User: The target is a bacterial DUF4258 domain-containing protein.

Target sequence: MTVKVHPHARERMRERGASENQVMKTVETGERFPAKFGRSGFRRNFVFDGVWRGKEYKTKQIEVYGVEEAANFIVISVVVKYF

Starting antibody Fv, numbered sequentially along each of its heavy (HC) and light (LC) chains: VH: EVQLVESGGGLVQPGGSLRLSCAASGFTFSDGLTNWVRQAPGKGLEWVGEINIDGEGSTTHYAESVKGRFTISRDDSKNSLYLQMNSLKTEDTAVYYCARNDQDPETGDFYLFGLAPWGQGTTVTVSS VL: DIVMTQTPLSLSVTPGQPASISCKSSQSSDDSYPSLFFNWVLQKPGQSPQRLIYEASKRFSGVPDRFSGSGSGTDFTLKISRVEAEDVGVYYCMQTWEGLTFGQGTKLEIK

The predicted pose of the binder on its target:
Amino acid sequence: MTVKVHPHARERMRERGASENQVMKTVETGERFPAKFGRSGFRRNFVFDGVWRGKEYKTKQIEVYGVEEAANFIVISVVVKYF
Amino acid sequence: EVQLVESGGGLVQPGGSLRLSCAASGFTFSDGLTNWVRQAPGKGLEWVGEINIDGEGSTTHYAESVKGRFTISRDDSKNSLYLQMNSLKTEDTAVYYCARNDQDPETGDFYLFGLAPWGQGTTVTVSS
Amino acid sequence: DIVMTQTPLSLSVTPGQPASISCKSSQSSDDSYPSLFFNWVLQKPGQSPQRLIYEASKRFSGVPDRFSGSGSGTDFTLKISRVEAEDVGVYYCMQTWEGLTFGQGTKLEIK
Repeated sequence: MTVKVHPHARERMRERGASENQVMKTVETGERFPAKFGRSGFRRNFVFDGVWRGKEYKTKQIEVYGVEEAANFIVISVVVKYF
Repeated sequence: EVQLVESGGGLVQPGGSLRLSCAASGFTFSDGLTNWVRQAPGKGLEWVGEINIDGEGSTTHYAESVKGRFTISRDDSKNSLYLQMNSLKTEDTAVYYCARNDQDPETGDFYLFGLAPWGQGTTVTVSS
Repeated sequence: DIVMTQTPLSLSVTPGQPASISCKSSQSSDDSYPSLFFNWVLQKPGQSPQRLIYEASKRFSGVPDRFSGSGSGTDFTLKISRVEAEDVGVYYCMQTWEGLTFGQGTKLEIK
């Protein structure tokens, strides 16, 4: 199954602090959860230990939302949480 | 109720400039994907460009036919978008619409649910 | 650039009869254009465009069930099972994968 990222989702990943590698790892090894509208979600925590927008955080959680179409998983949204 | 209103259309000579506005009510442009789409007299719809806003960040993309001549910008204080059109050509004559990608209620992104609202359009005529 | 080609460009239909509109992508990146981002749009006379179908086959709220969409890959079809007078206008296919691209439009008229 090939992971493809919508071009606009890729643009927003940069603004939210998610890398391509983190998104791929989240889909490959993250906890799957059911999402709305027939979509699938994947969630994974990453060690961050850094500063995001002026505040220190230890953990970055990445949620990837997408849909399966043919042999592809299409990433339509990437949500990033810091704590 | 969610609305978009275009304004600023008019008659301009080739080589001239014009700035169109797209004002929103019922939502803010501070997060989302909005397009400019034009329709020449008697012709089909043609995408002009987009602005993808994520908080303070934004990214713009343009159709090849307008790249380098048209610029999309935002004014958050007026909840408006602008289309700056420079070096206008007769083939730029059209009704110009702004149209927003509908918001994904789960994630807040804008990729699956088509365009709504559309504005009523503003007419640009480029003629000697 | 993604080019979308509609057939026919004009369609004249007796009320109560079916109509069918085809849209084909000419894109060379065939397997990377998901049907998820394929839409149909209607522009009624004197109006701004309005949403009709998303994800190739799903109707927006308020769209009558006589409208149905189908297709995948590069070939998509919009069908109207029984055309009514209110269905007149120009139908556009539209993709939202990379930029926003419209077909040329199909003008539906009642004869």

Model: All structures and binding effects here come from prediction, not measurement.

User: If the starting sequence acquires HC E106->D and D109->Y, which way does binding move?

Model: Downward, most likely. HC E106 forms a salt bridge with target R39, and HC D109 pairs with target R12 and R16. Shortening one acid and removing the other may weaken those pairings, but the variant has no reliable pose to confirm it. The starting design remains the parent sequence.

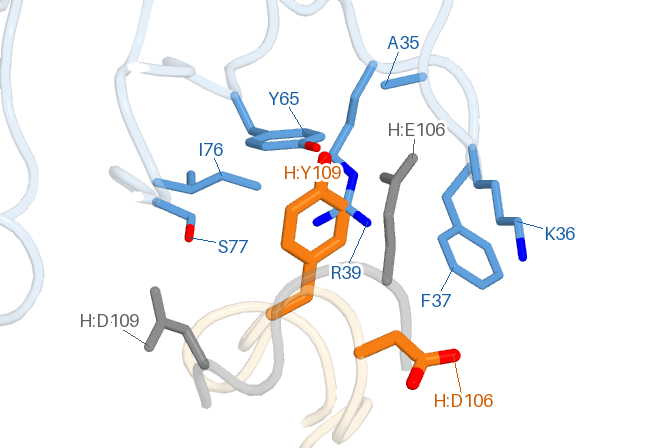
HC E106->D and D109->Y overlaid on the earlier pose, with old side chains gray, new ones orange and target residues, including K36, R39 and S77, blue. Only one of the repeated predictions is pictured each time, with dashes for its possible hydrogen bonds; some don't hold up in repeat predictions, and the text doesn't count them.

User: How does predicted affinity change with HC E50->R, D104->S and F113->M?

Model: Predicted affinity falls sharply. In the parent sequence, HC E50 hydrogen-bonds to target H8, HC D104 pairs with target R39, and HC F113 rests against target F37. Removing acids beside a basic surface is a plausible cause, though the new contacts are uncertain.

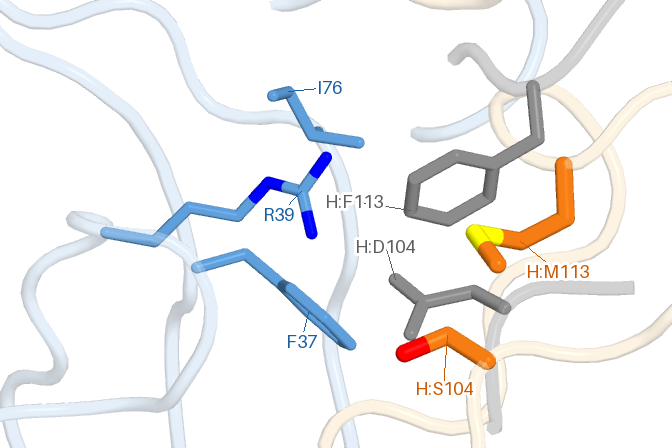
HC D104->S and F113->M with target F37, R39 and I76.

User: Is a design with HC N52->D, HC L112->F and LC P34->L expected to keep, gain or lose binding?

Model: It is likely to gain a great deal, and it becomes the parent sequence. HC N52 hydrogen-bonds to target E11 and R12, whereas aspartate forms a salt bridge with R12 and lies against H8. HC F112 keeps the leucine's contact with target I76, while LC L34 gives up the proline's contact with target I74.

The pose shifts, bringing HC T59 to target E15, LC S32 to target E69 and LC Y33 to target K4. The new charge pair may help, but no mutation can be credited alone.

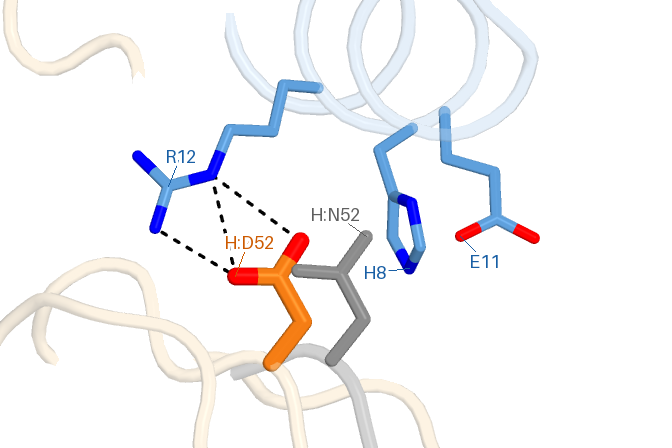
HC N52->D with target H8, E11 and R12.

User: Suppose the parent sequence acquires HC F112->Y and LC W97->L. Where does binding go?

Model: Most likely down. HC Y112 still meets target I76 and adds R39. However, LC W97 covers target H6, P7 and I74, while leucine only grazes the first two. Losing that broad ring probably outweighs the added contact.

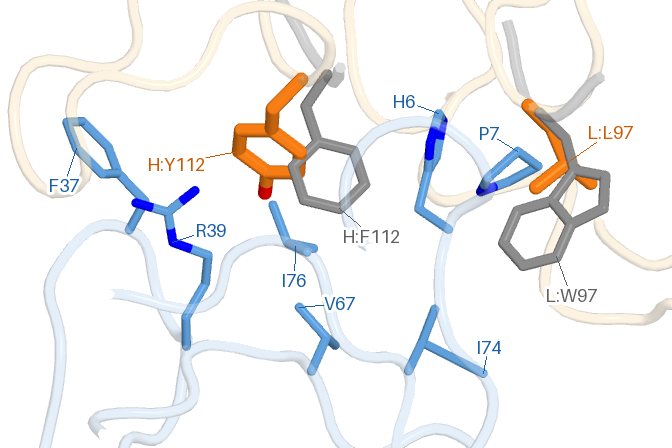
LC W97->L and HC F112->Y with target H6, P7, R39, I74 and I76.

User: Describe the effect of HC T107->N and LC S32->T on predicted affinity.

Model: Predicted affinity holds about steady. HC N107 stays against target Y65, though without the threonine's backbone hydrogen bond to S77. LC T32 keeps a hydroxyl and, like serine, bonds to target E69, which may explain the tolerance. Neither mutation is carried forward.

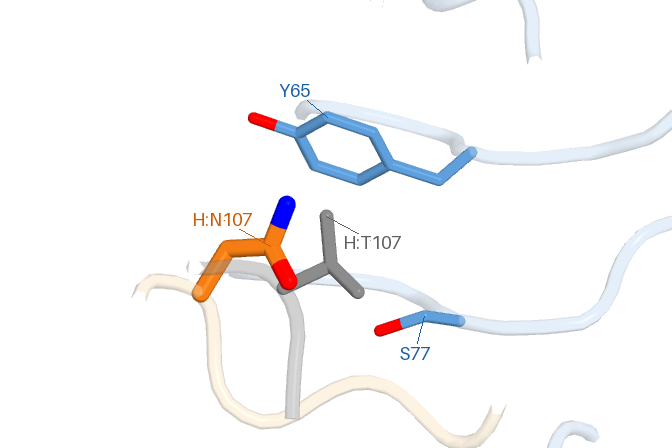
HC T107->N with target Y65 and S77.

User: Should HC D52->E, D109->N and F110->W keep, gain or lose binding?

Model: This design is likely to lose heavily. HC E52 retains the salt bridge to target R12 but leaves H8. HC N109 loses the pairing with target R39, and HC W110 loses the phenylalanine's packing against target R12. HC D31 and I53 also let go of that arginine, suggesting that larger side chains disturb the arrangement around it.

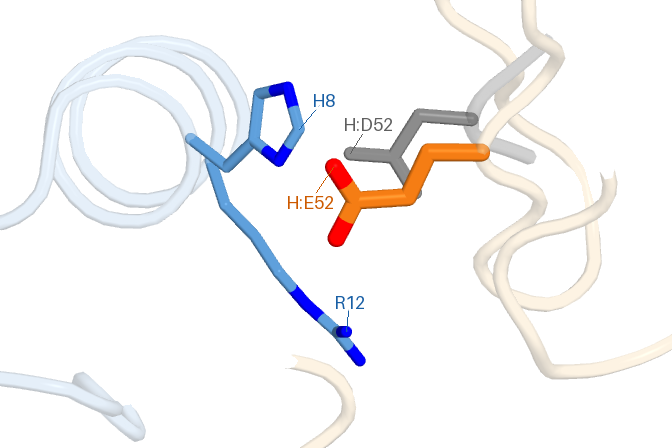
HC D52->E with target H8 and R12.

User: Which direction would binding take with HC E106->D and D109->G?

Model: Probably neither; it stays about flat, and the parent sequence stands. HC E106 has no stable contact in this parent, while aspartate pairs with target K36. HC G109 gives up the salt bridge to target R39 and the packing against I76, merely brushing S77. One charge pair may compensate for the other.

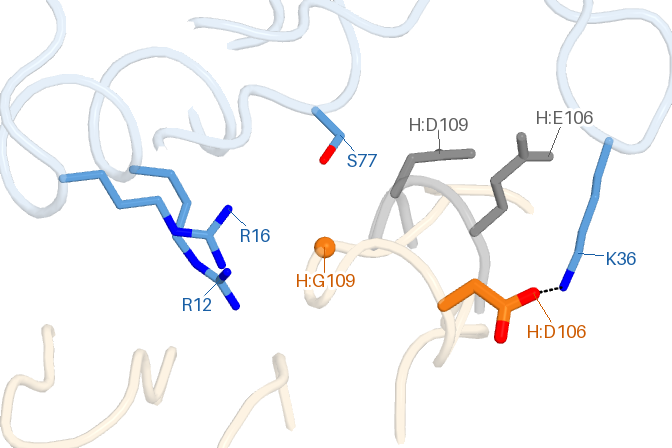
HC D109->G and E106->D with target R12, R16, K36 and S77, the old binder overlaid on the new pose.

User: What happens to predicted affinity with HC D104->N and F110->W?

Model: Predicted affinity drops. HC N104 reaches target F37, where the aspartate has no lasting contact, but HC W110 hardly meets target R12, against which the phenylalanine packs. Both designs containing this tryptophan fare worse, hinting that the smaller ring fits better, although neither isolates it.

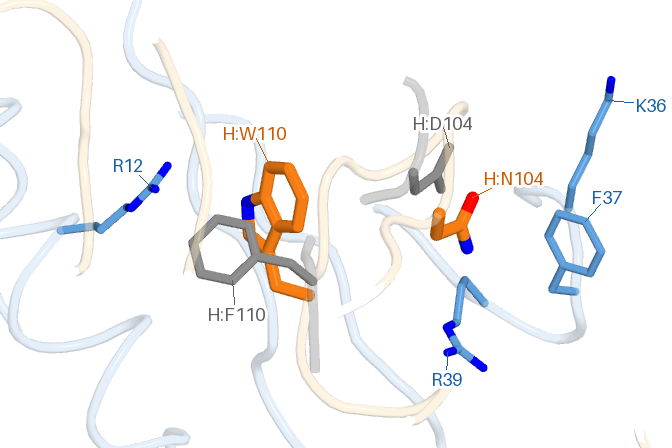
HC F110->W and D104->N with target R12, K36, F37 and R39.

User: Is the HC D109->K and F113->H variant expected to keep, gain or lose binding?

Model: It is likely to gain binding, and both mutations join the parent sequence. HC D109 contacts target R39 and I76; lysine instead lies against Y65. HC H113 keeps the phenylalanine's packing with target F37 and turns its R39 contact into a hydrogen bond. A polar ring plausibly suits a spot shared by an aromatic residue and an arginine, though the two mutations' contributions cannot be separated. LC Y54 also gains contact with target F37.

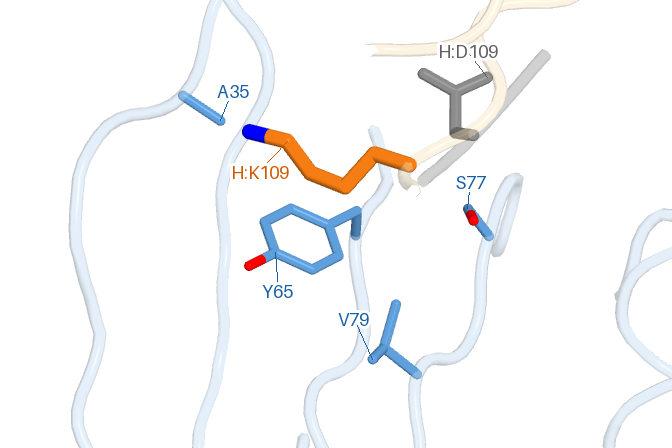
HC D109->K with target A35, Y65, S77 and V79, the old binder overlaid on the new pose.

User: If that parent sequence takes on HC F112->T and LC Y33->K, how does binding move?

Model: Far downward, most likely. HC F112 sits against target H6, H8 and I76, and LC Y33 against target K4, E69 and I74. The variant cannot be placed with confidence, but it removes both rings and may put a positive charge near target K4.

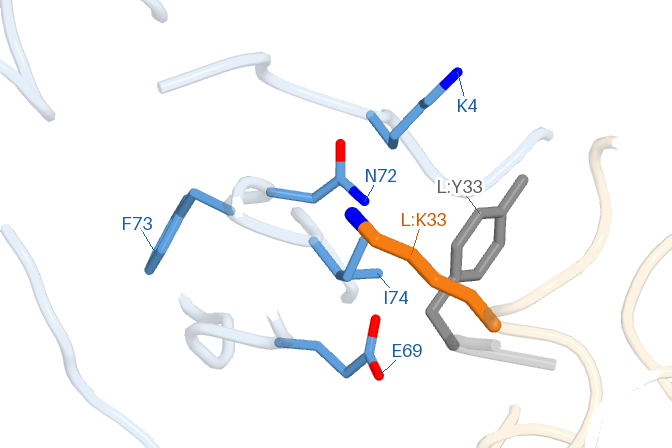
LC Y33->K overlaid on the earlier pose, with target K4, E69 and I74.

User: Describe the change in predicted affinity from HC D52->I with LC Y33->W and L36->F.

Model: Predicted affinity falls steeply. HC D52 hydrogen-bonds to target H8 and pairs with R12, neither of which an isoleucine side chain can do. LC Y33 and L36 both touch target E69, where larger rings might crowd. Without a dependable pose, these remain inferences.

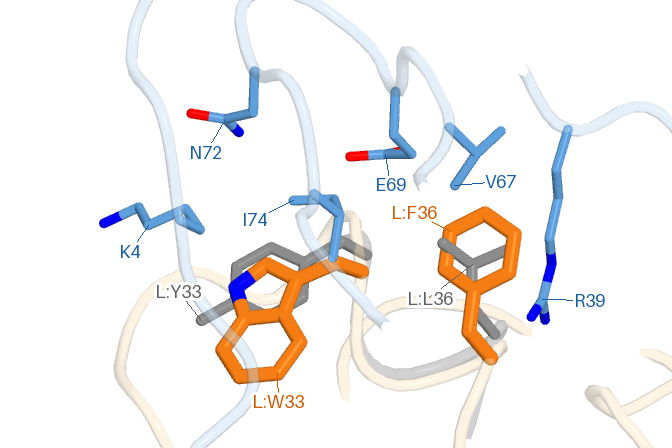
LC Y33->W and L36->F overlaid on the earlier pose, with target K4, V67, E69 and I74.

User: Would HC D31->L and T59->I keep, gain or lose binding?

Model: A large loss is likely. HC D31 forms a salt bridge with target R12, and HC T59 hydrogen-bonds to target E15. Leucine finds no stable partner, and isoleucine only skims R12. The pose shifts, and HC I53 loses its backbone bond to that arginine. This charged helix appears to favor polar partners at these positions.

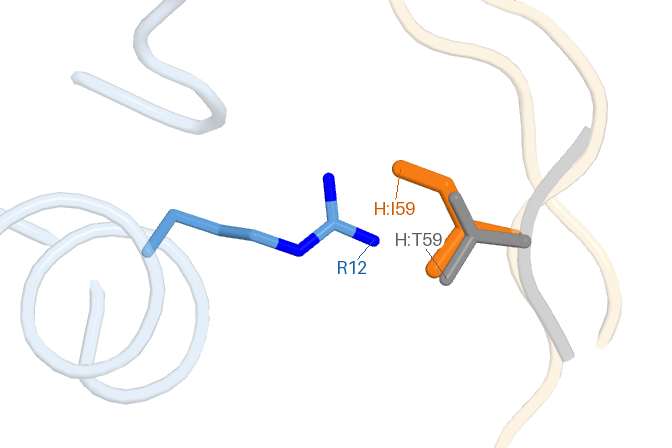
HC T59->I with target R12, the old binder overlaid on the new pose.

User: Imagine adding HC D104->R, HC Y111->L and LC Y33->V. Which way does binding go?

Model: Strongly downward, by prediction. HC D104 pairs with target K36, whereas arginine pairs with E69 in a shifted pose. HC L111 loses the tyrosine's contacts with target K36, F37 and R39. LC V33 meets target N72 and I74 but leaves K4 and E69. The new salt bridge apparently cannot make up for what is lost.

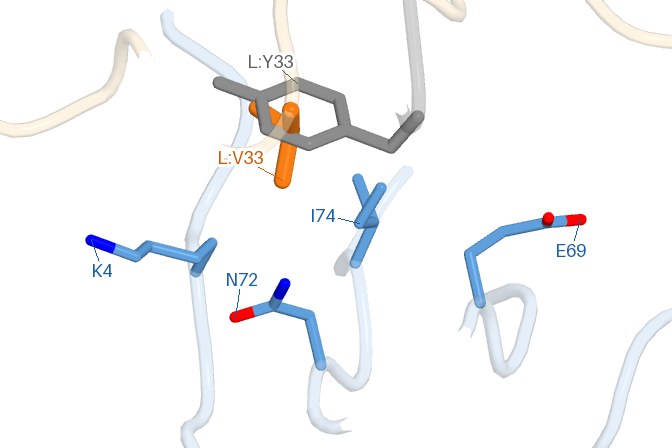
LC Y33->V with target K4, E69, N72 and I74.

User: How does predicted affinity respond to HC F112->P and LC W97->F?

Model: Predicted affinity drops a long way. HC F112 and LC W97 together cover target V5 through H8, plus I74 and I76. Proline removes an aromatic ring and constrains the loop, while phenylalanine offers less surface than tryptophan. Either could matter, and no trustworthy pose distinguishes them.

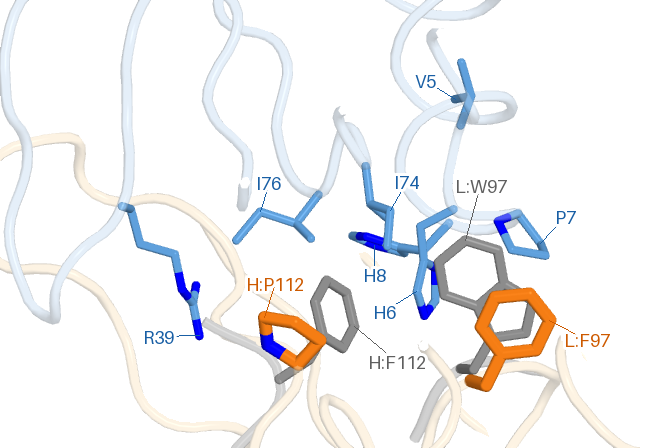
LC W97->F and HC F112->P with target H6, P7, H8, I74 and I76.

User: With HC D52->F and LC W97->F, is binding expected to be kept, gained or lost?

Model: Much of it is likely to be lost. The new contacts are unresolved, but HC F52 cannot reproduce the aspartate's bonds to target H8 and R12, and LC F97 may cover target H6, P7 and I74 less fully. LC W97->F never appears alone, so its own cost is unknown.

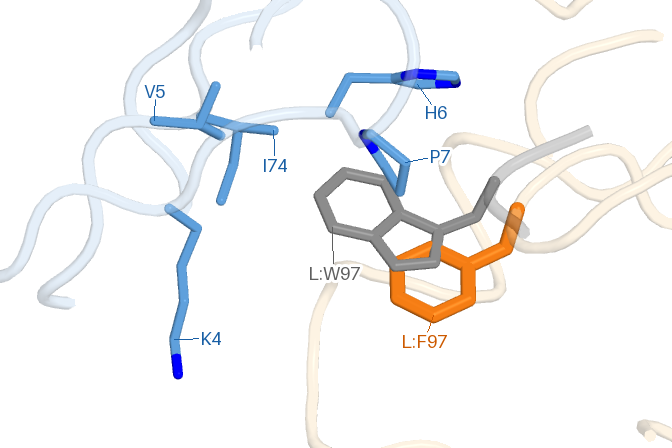
LC W97->F overlaid on the earlier pose, with target V5, H6, P7 and I74.

User: Where would binding move with HC D54->W, D104->W and F112->S?

Model: Sharply down, most likely. HC D54 and D104 form salt bridges with target R16 and K36, respectively. Tryptophans replace those charges with bulk, and serine removes the ring lying against target H6, H8 and I76. Any of these could contribute, as the variant has no convincing pose.

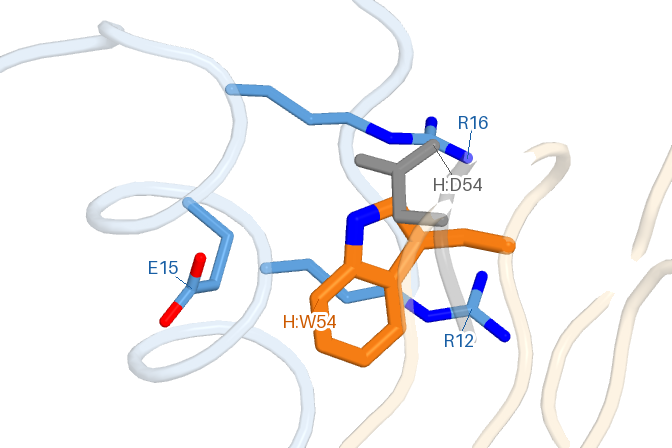
HC D54->W with target R12, E15 and R16.

User: What do HC K109->Y, HC H113->Y and LC S32->F do to predicted affinity?

Model: Predicted affinity falls markedly. HC Y109 keeps target Y65 and adds R39, I76 and S77. But HC Y113 loses the histidine's hydrogen bond to target R39 and its contact with F37, and LC F32 trades a hydrogen bond to target E69 for packing against N72. Backbone bonds from HC D54, F110 and Y111 also disappear. Extra packing seems a poor substitute for these polar contacts.

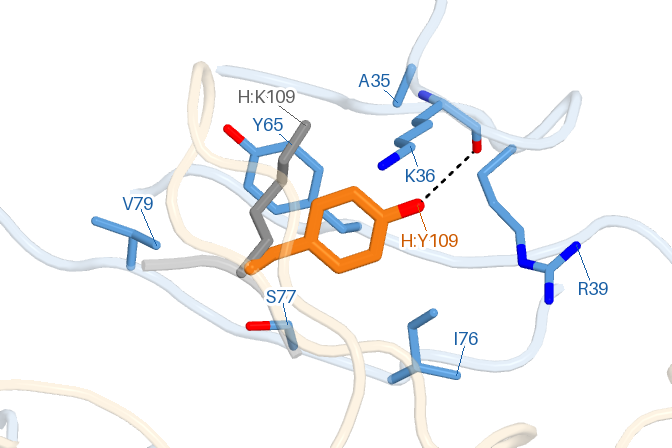
HC K109->Y with target R39, Y65, I76 and S77.

User: Is a design with HC S58->W, HC H113->L and LC F37->S likely to keep, gain or lose binding?

Model: It is likely to lose a great deal. HC L113 abandons target F37 and R39, and LC S37 loses the phenylalanine's contacts with target H6, I74 and I76. HC S58 only brushes target E15, while tryptophan meets target F37 in a different pose. Removing the two rings may unseat the original arrangement.

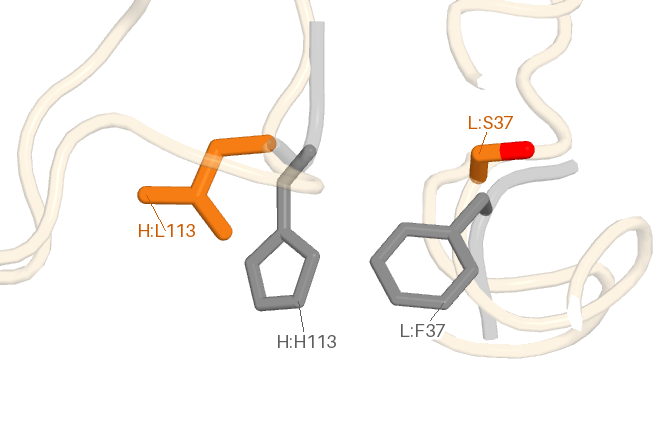
LC F37->S and HC H113->L, the old binder overlaid on the new pose, with no target residue near enough to draw.

User: Which design is best overall?

Model: The one carrying HC N52->D, D109->K, L112->F and F113->H with LC P34->L. It is predicted to bind far better than the start, and its interface is modelled confidently.

Its sequence: VH: EVQLVESGGGLVQPGGSLRLSCAASGFTFSDGLTNWVRQAPGKGLEWVGEIDIDGEGSTTHYAESVKGRFTISRDDSKNSLYLQMNSLKTEDTAVYYCARNDQDPETGKFYFHGLAPWGQGTTVTVSS VL: DIVMTQTPLSLSVTPGQPASISCKSSQSSDDSYLSLFFNWVLQKPGQSPQRLIYEASKRFSGVPDRFSGSGSGTDFTLKISRVEAEDVGVYYCMQTWEGLTFGQGTKLEIK

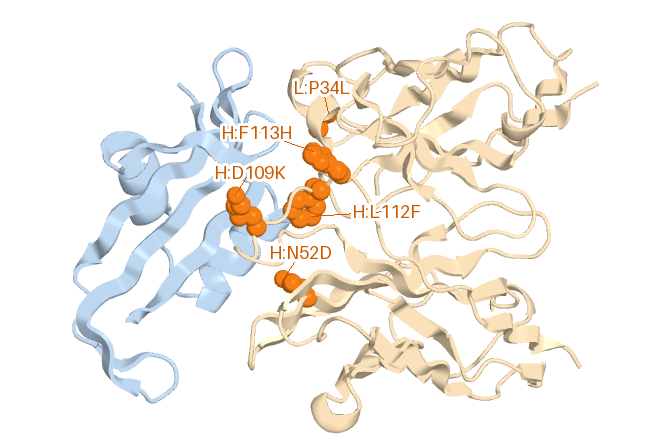
The whole final complex, with the target pale blue, the binder pale orange and side chains that differ from the start as orange spheres.

User: What does this target want from a binder?

Model: The predictions favor aspartates at HC 31, 52 and 54 facing target R12 and R16, with HC T59 bonding to target E15 and HC F110 lying against target H8 and R12. They favor aromatic cover over the target's H6, I74 and I76 patch, supplied by HC F112 and LC Y33, F37 and W97. Around target K36, F37 and R39, they favor a mix: an acid at HC 104, tyrosine at HC 111 and a hydrogen-bonding ring at HC 113. A small hydroxyl side chain at LC 32 suits target E69. HC 106, 107 and 109 appear more tolerant, depending on the accompanying mutations.

The predictions argue against swapping the acids near the helix for hydrophobic residues, shrinking the aromatic anchors, enlarging HC F110, or adding bulk at the expense of hydrogen bonds. Because every design combines mutations, each preference for a single position is an inference.